The starting design is a nanobody (VHH) set against a RelE/StbE family addiction module toxin from Actinomycetota.

Target: MGLLKEVIRLVVRNDEESLAELRRRHRMHELKGNWAGAKECHVANLGDWLCVWQVSDNLAIFLRTGTPDEIFR

Starting design: QVQLVESGGGLVQPGGSLRLSCAASGFTSSPDFLYWVRQAPGKGPEWLSHMDVDDGTTKYTDSVKGRFTISRDNAKNTLYLQMNSLKPDDTAVYYCVAVVLDGGLILYWGQGTQVTVSS

Predicted starting complex, target first:
């Protein structure tokens, strides 16, 4: 129930500990192509539930969640 | 019925100060994060600052850090942006944005308040 909220709080905090958690538990990585500069992670261990954002000067922006089709189209 | 209403904008000289307010009403779930965003003519939105509603922590973009302060009056359900040392480049429409994480990710935007910094 709170899995999305946990992920979004890590994204918004954007400190070393939160980013390490996003990498370790949520497979965070940087997007390429048309979305270069944005990051994504997986909200759950299984399935296609993604969270996508950019960071500007320590602020998370462009918070989107959903399947790849919902986010990228 | 959710509403965010910004106020406090206006015309101010360079070096001056303004305090913007954002009154929130109609939320069934408390917002999780509150943001100030501005949009200058012909430019894309610039996200300036946020507050985590649960723990009160704040962050700022470099362009406003040290000059702008985000704060909240929990009793009045009102978000503020104190803007000091204003410059012509701060001229924009200023929006508050509430992020609600209840069943999904939902953003609510106010209608904006105009700030003009000019001699």
């Amino acid at each position: 129930m709170g899995l999305l909220k946990e992920v979004i709080r890590l994204v918004v905090r954007n400190d070393e500990e939160s980013l390490a958690e996003l990498r370790r538990r949520h497979r965070m990585h940087e997007l390429k192509g048309n979305w270069a500069g944005a990051k994504e992670c997986h909200v759950a261990n299984l399935g296609d539930w993604l969270c996508v954002w950019q960071v500007s000067d320590n602020l998370a922006i462009f918070l989107r969640t959903g399947t790849p089709d919902e986010i990228f189209r | 019925q959710v509403q965010l209403v910004e106020s406090g904008g206006g015309l101010v000289q360079p070096g001056g100060s303004l305090r913007l307010s954002c009154a929130a009403s109609g939320f069934t779930s408390s917002p999780d994060f509150l943001y100030w965003v501005r949009q200058a003519p012909g430019k894309g939105p610039e996200w300036l600052s946020h507050m985590d509603v649960d723990d009160g922590t704040t962050k700022y973009t470099d362009s406003v850090k040290g000059r702008f302060t985000i704060s909240r009056d929990n009793a009045k359900n009102t978000l503020y942006l104190q803007m000091n040392s204003l410059k012509p480049d701060d001229t924009a429409v200023y929006y508050c944005v509430a992020v609600v994480l209840d069943g999904g990710l939902i953003l609510y935007w106010g209608q904006g308040t105009q700030v003009t910094v000019s001699s």

Numbering runs sequentially along each chain. Every structure and outcome here is a computed prediction, untested by experiment.

The binder lies across a target helix and neighboring strands. Its D32, D52 and D54 form salt bridges with the helix's K5 and R9, while its F33, H50 and L101 cover nonpolar parts of that helix. Binder Y35 and K59 hydrogen-bond to the target's backbone. Each step edits the binder and is compared with the incumbent, the best design so far.

## Step 1

Q: Binder F33, in CDR1, rests against target R9 and V12. What does F33T do?

A: It is expected to hurt badly, and no reliable binding mode emerges. Threonine is probably too small to cover the helix as the ring does.

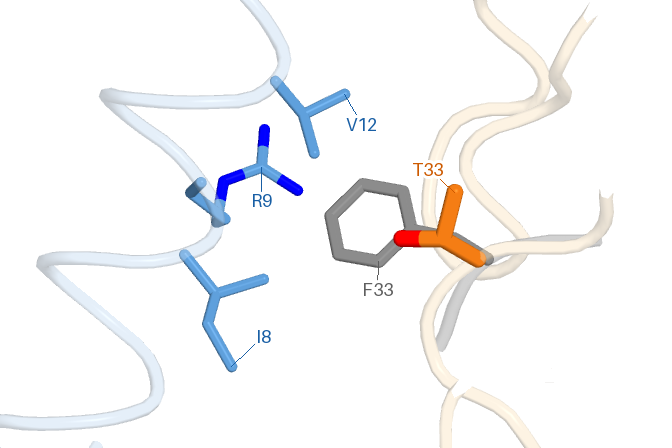
F33T beside target I8, R9 and V12, with the old side chain gray, the new one orange and target residues blue. Dashes in these pictures mark polar contacts in a single prediction; the text follows the consensus of the predictions, so the two can differ.

## Step 2

Q: Binder K59, in CDR2, hydrogen-bonds to the backbone of target V12 and R13 and touches N58. How does K59R fare?

A: Little change is expected, so the incumbent stays. Arginine keeps both bonds and adds one to N58's backbone, but binder F33 loses target R9 and binder H50 loses V12. Gains and losses may cancel.

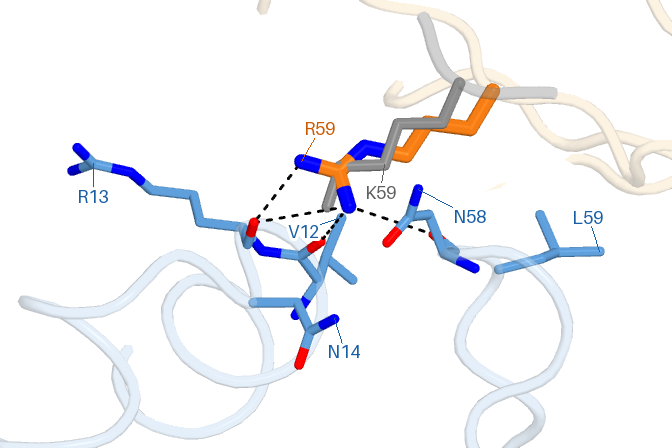
K59R with target V12, R13 and N58.

## Step 3

Q: Binder F33 covers target R9 and V12, D54 in CDR2 pairs with target K5 and R9, and G104 in CDR3 grazes target L4. What follows from F33L, D54N and G104L?

A: The set is expected to hurt, leaving the binder's placement uncertain. Losing the ring or the charge could be responsible.

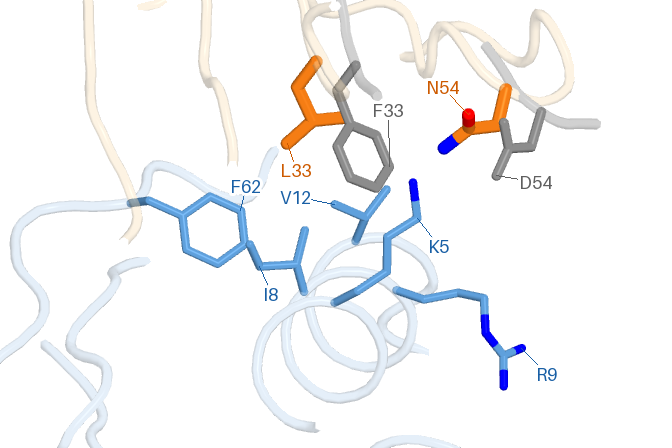
F33L and D54N near target K5, R9 and V12.

## Step 4

Q: Binder G104 only brushes target L4. What about G104V alone?

A: The prediction is about level, and glycine stays. Valine also just skims L4, suggesting that it finds little extra surface to bury.

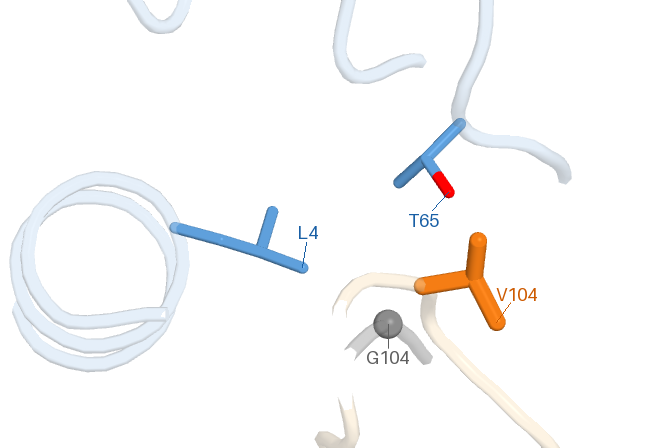
G104V with target L4 and T65.

## Step 5

Q: F33M, D54W and G104S replace the binder's ring over target V12, an acid facing target K5 and R9, and the glycine near target L4. What results?

A: Together they are expected to hurt severely, and the model cannot settle on a complex. Methionine lacks a flat face and tryptophan cannot form salt bridges, though neither is tested alone.

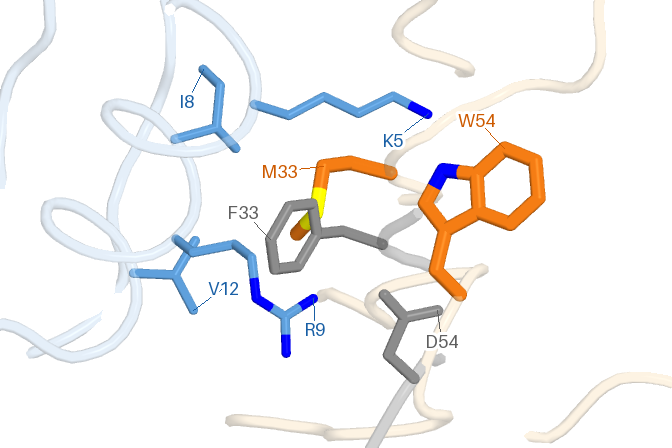
F33M and D54W near target K5, R9 and V12.

## Step 6

Q: Binder D52, in CDR2, pairs with target R9, and G104 sits at the fringe by target L4. How do D52N and G104Y fare?

A: Expect them to hurt a great deal, with no dependable docking. Asparagine's missing charge is a plausible cause, but so is tyrosine's bulk.

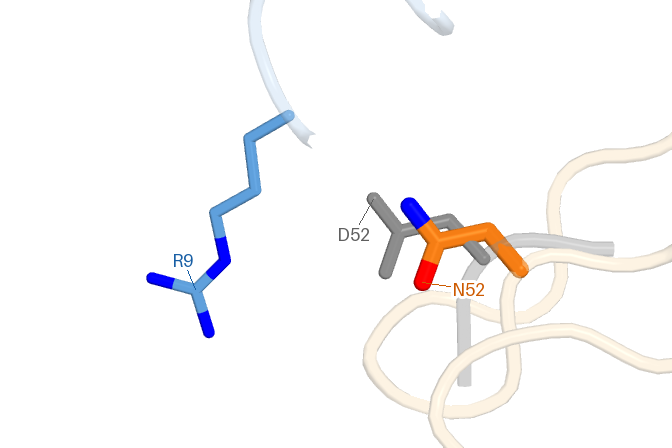
D52N with target R9.

## Step 7

Q: Binder L105, in CDR3, leans on target T65. What does L105N do?

A: This edit is expected to hurt, and the binder has no clear position. A polar amide probably suits this spot less well than a nonpolar side chain.

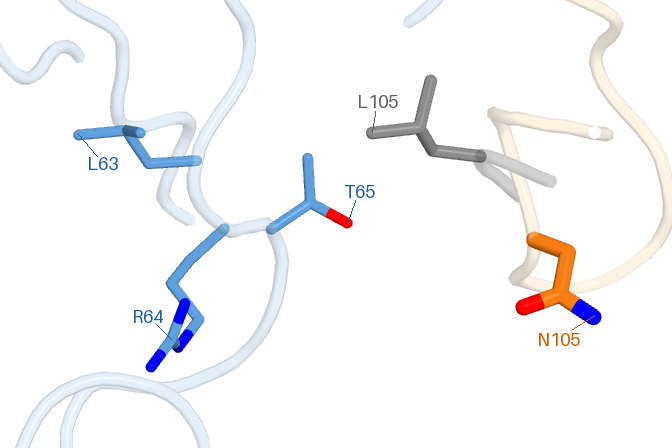
L105N with target L63, R64 and T65.

## Step 8

Q: Binder T57, in CDR2, has no steady contact. In CDR3, L101 touches target K5 and I8, and L105 touches target T65. What do T57Y, L101V and L105V bring?

A: They are expected to help, and all three enter the incumbent. Y57 lies against target R13, V101 adds target L4, and V105 adds I8. Binder D55 gains a salt bridge to R13, while binder K59 loses its bond to V12. The ring may steady the arginine and the shorter valines may fit more snugly, but their shares cannot be separated here.

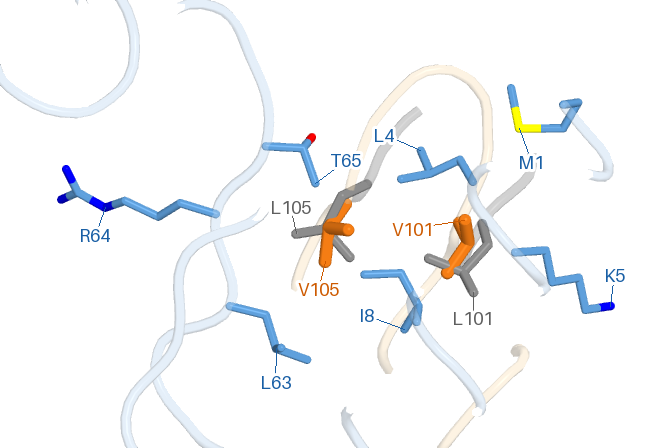
L101V and L105V near target L4, K5, I8 and T65.

## Step 9

Q: Binder D55 pairs with target R9 and R13, Y57 touches R13, and V101 meets target L4, K5 and I8. What happens with D55K, Y57T and V101L?

A: The trio is expected to hurt heavily, and no trustworthy arrangement appears. Lysine would face two arginines, so repulsion may compound the loss of the ring.

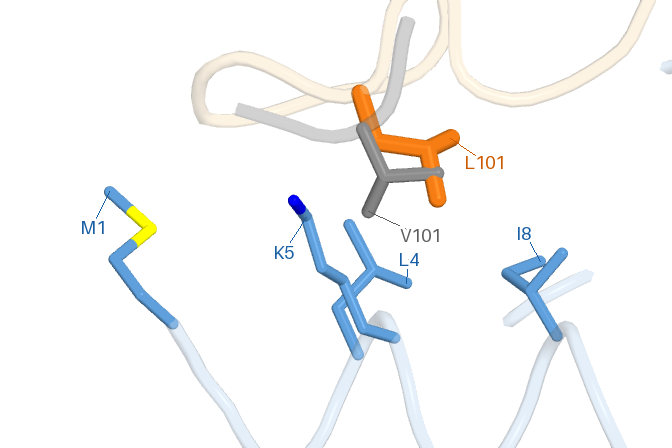
V101L with target L4, K5 and I8.

## Step 10

Q: Binder D52 pairs with target R9, while G104 grazes target L4 and T65. What comes of D52K and G104R?

A: They are expected to hurt greatly, leaving the complex unresolved. Both bring positive charge toward an already basic helix, and K52 would probably repel R9.

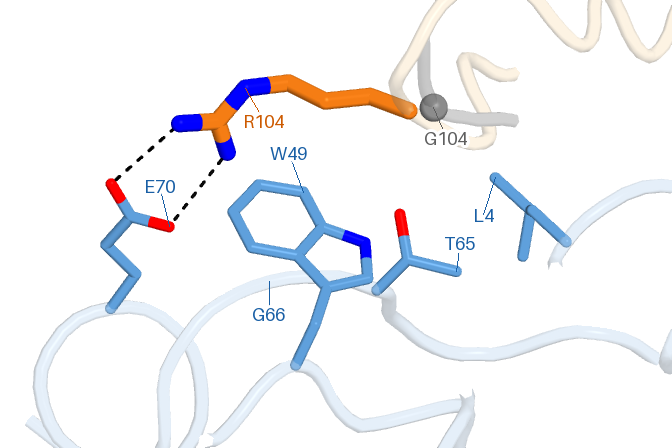
G104R near target L4, W49 and T65.

## Step 11

Q: Neither D102 nor L107, in the binder's CDR3, holds a steady contact. How do D102S and L107H fare?

A: The pair is expected to help and joins the incumbent. H107 reaches target L63, S102 still has no lasting partner, and binder V105 loses target I8. The new contact may extend the interface, though serine could also affect the loop's shape.

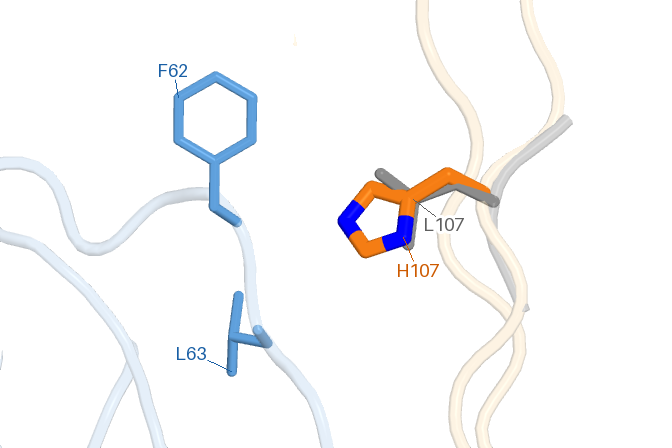
L107H with target F62 and L63.

## Step 12

Q: Binder Y57 lies against target R13. What does Y57T do on its own?

A: Restoring threonine is expected to hurt sharply. It makes no steady contact, and binder F33 also loses target R9, despite new backbone bonds elsewhere. This isolates tyrosine's value in the incumbent, probably as a broad surface against the arginine.

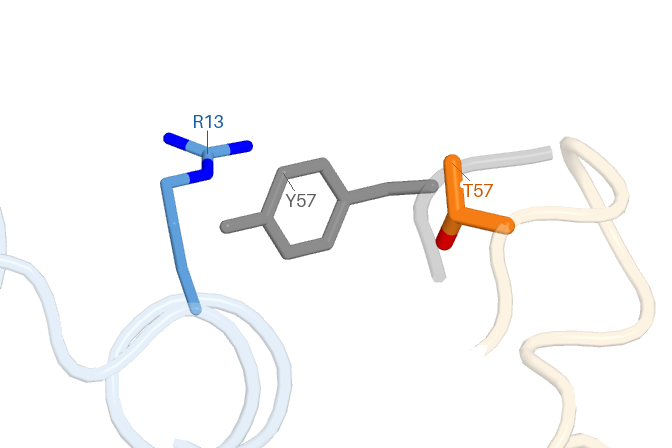
Y57T with target R13.

## Step 13

Q: Binder Y35, in CDR1, hydrogen-bonds to the backbone of target A60. D54 now only brushes target K5 and R9, as G104 does target L4 and T65. What about Y35H, D54A and G104D?

A: The combination is expected to hurt. H35 loses steady contact, A54 skims R9, and D104 gains a hydrogen bond to T65. Histidine may be too short to reach the strand.

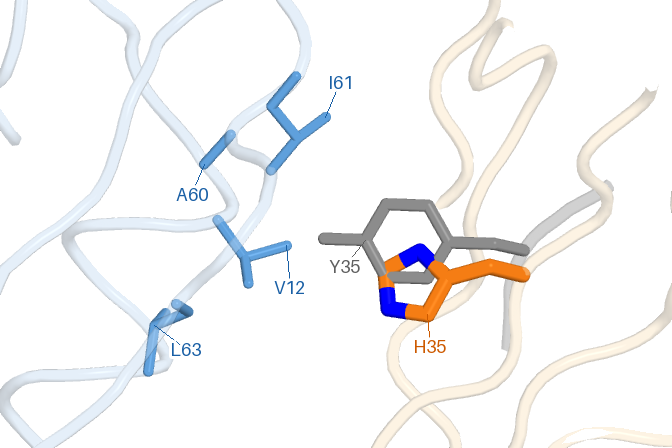
Y35H near target A60 and I61.

## Step 14

Q: Y57K changes the binder's ring beside target R13 to a lysine. What is the effect?

A: It is expected to hurt substantially. K57 finds no stable partner, and binder D55 loses its salt bridge to target R9. Like threonine, lysine offers no ring, and its charge may also repel R13.

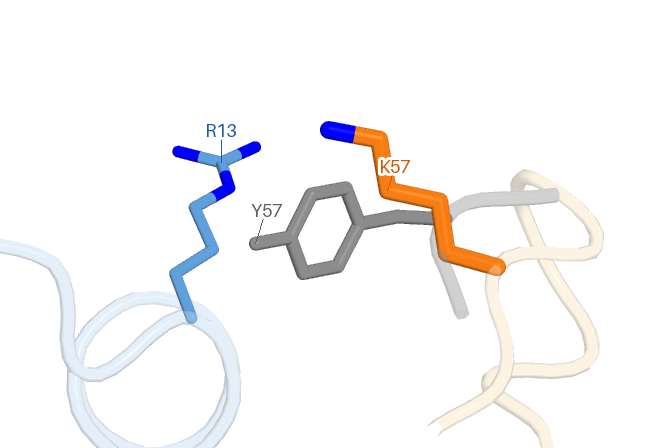
Y57K with target R13.

## Step 15

Q: Binder F33 now touches target I8, R9 and V12. How does F33Y fare?

A: The added hydroxyl is expected to help, and Y33 enters the incumbent. It keeps I8 and V12 but loses R9, while binder Y35 gains target L59 and V105 regains I8. Keeping a ring fits the earlier steps, but the contacts do not clearly explain tyrosine's advantage.

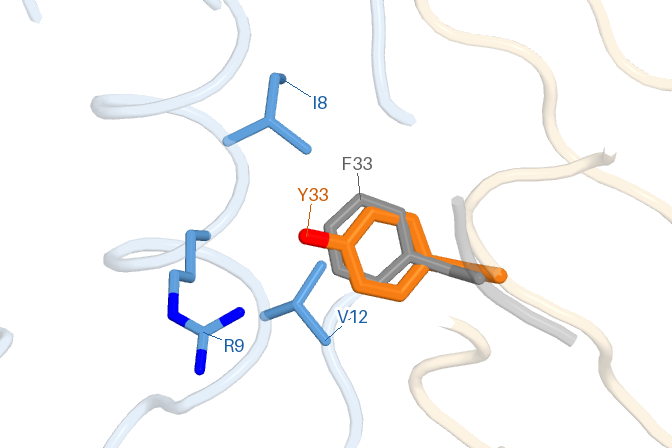
F33Y with target I8, R9 and V12.

## Step 16

Q: Binder H50, in CDR2, touches target V12 and L59, and Y57 touches target R13. What do H50F and Y57W do?

A: The two are expected to hurt considerably. The binder shifts: F50 trades L59 for target F62, and W57 touches V12 and R13. Binder Y33 loses V12, and D32 loses its salt bridge to target K5. The larger rings may crowd the site, though neither edit is isolated.

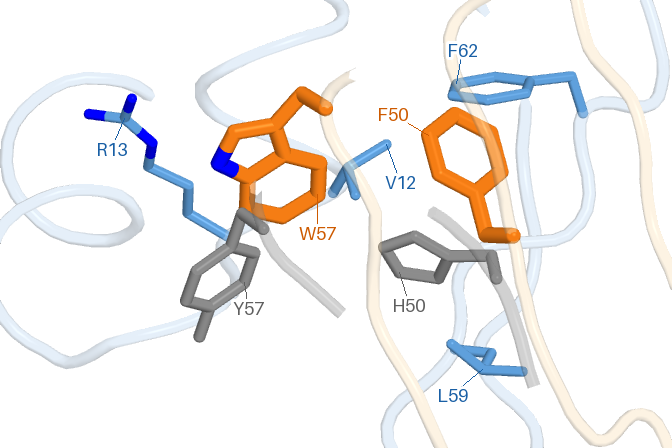
H50F and Y57W with target V12, R13, L59 and F62.

## Step 17

Q: Binder Y35 touches target L59 and bonds to A60's backbone, D52 pairs with target R9, and G103 in CDR3 grazes target L4 and W49. What follows from Y35Q, D52S and G103Q?

A: These are expected to hurt, so the incumbent stands. Q35 only brushes A60, S52 skims target V12, and Q103 remains peripheral. Losing both the backbone bond and the salt bridge is the likely cost.

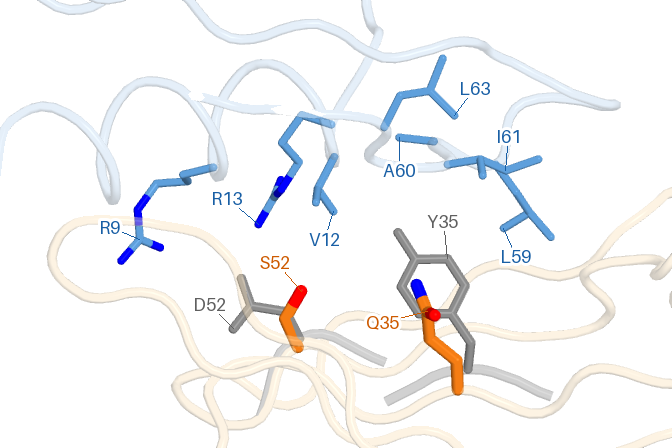
Y35Q and D52S near target R9, V12, L59 and A60.

## The design and its target

The best design comes from step 15 and carries F33Y, T57Y, L101V, D102S, L105V and L107H. It is predicted to be far better than the start, with moderate confidence in its interface.

Final design: QVQLVESGGGLVQPGGSLRLSCAASGFTSSPDYLYWVRQAPGKGPEWLSHMDVDDGYTKYTDSVKGRFTISRDNAKNTLYLQMNSLKPDDTAVYYCVAVVVSGGVIHYWGQGTQVTVSS

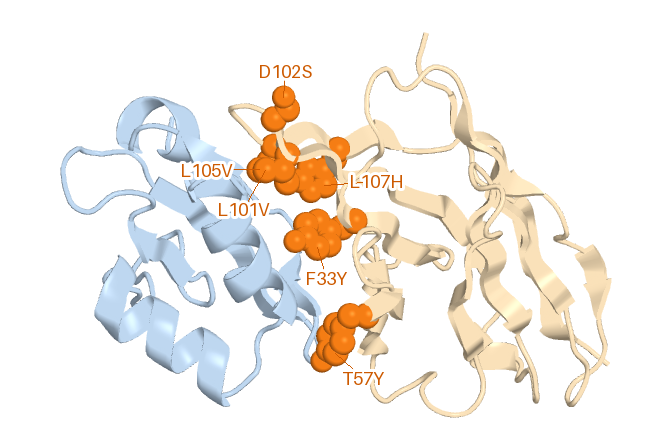
The final complex, with the target pale blue, the binder pale orange and side chains that differ from the start as orange spheres.

The predictions favor a binder that meets the target helix with rings and acids. Single edits support tyrosine at binder position 33, over target I8 and V12, and at 57, against target R13. Binder D32, D52 and D55 complement target K5, R9 and R13, although D52 and D55 are changed only in combinations and D32 never is.

Along the strands, the favored design keeps binder Y35 bonded to target A60, H50 between target V12 and L59, and H107 on target L63. Lysine or arginine serves at binder 59, and compact nonpolar residues at 101 and 105 suit the patch around target I8.

The predictions argue against removing the ring at binder 33 or 57, or placing asparagine at 105. With less certainty, they discourage positive charge at 52 or 55, shorter side chains at 35, and enlarging 50 and 57 together.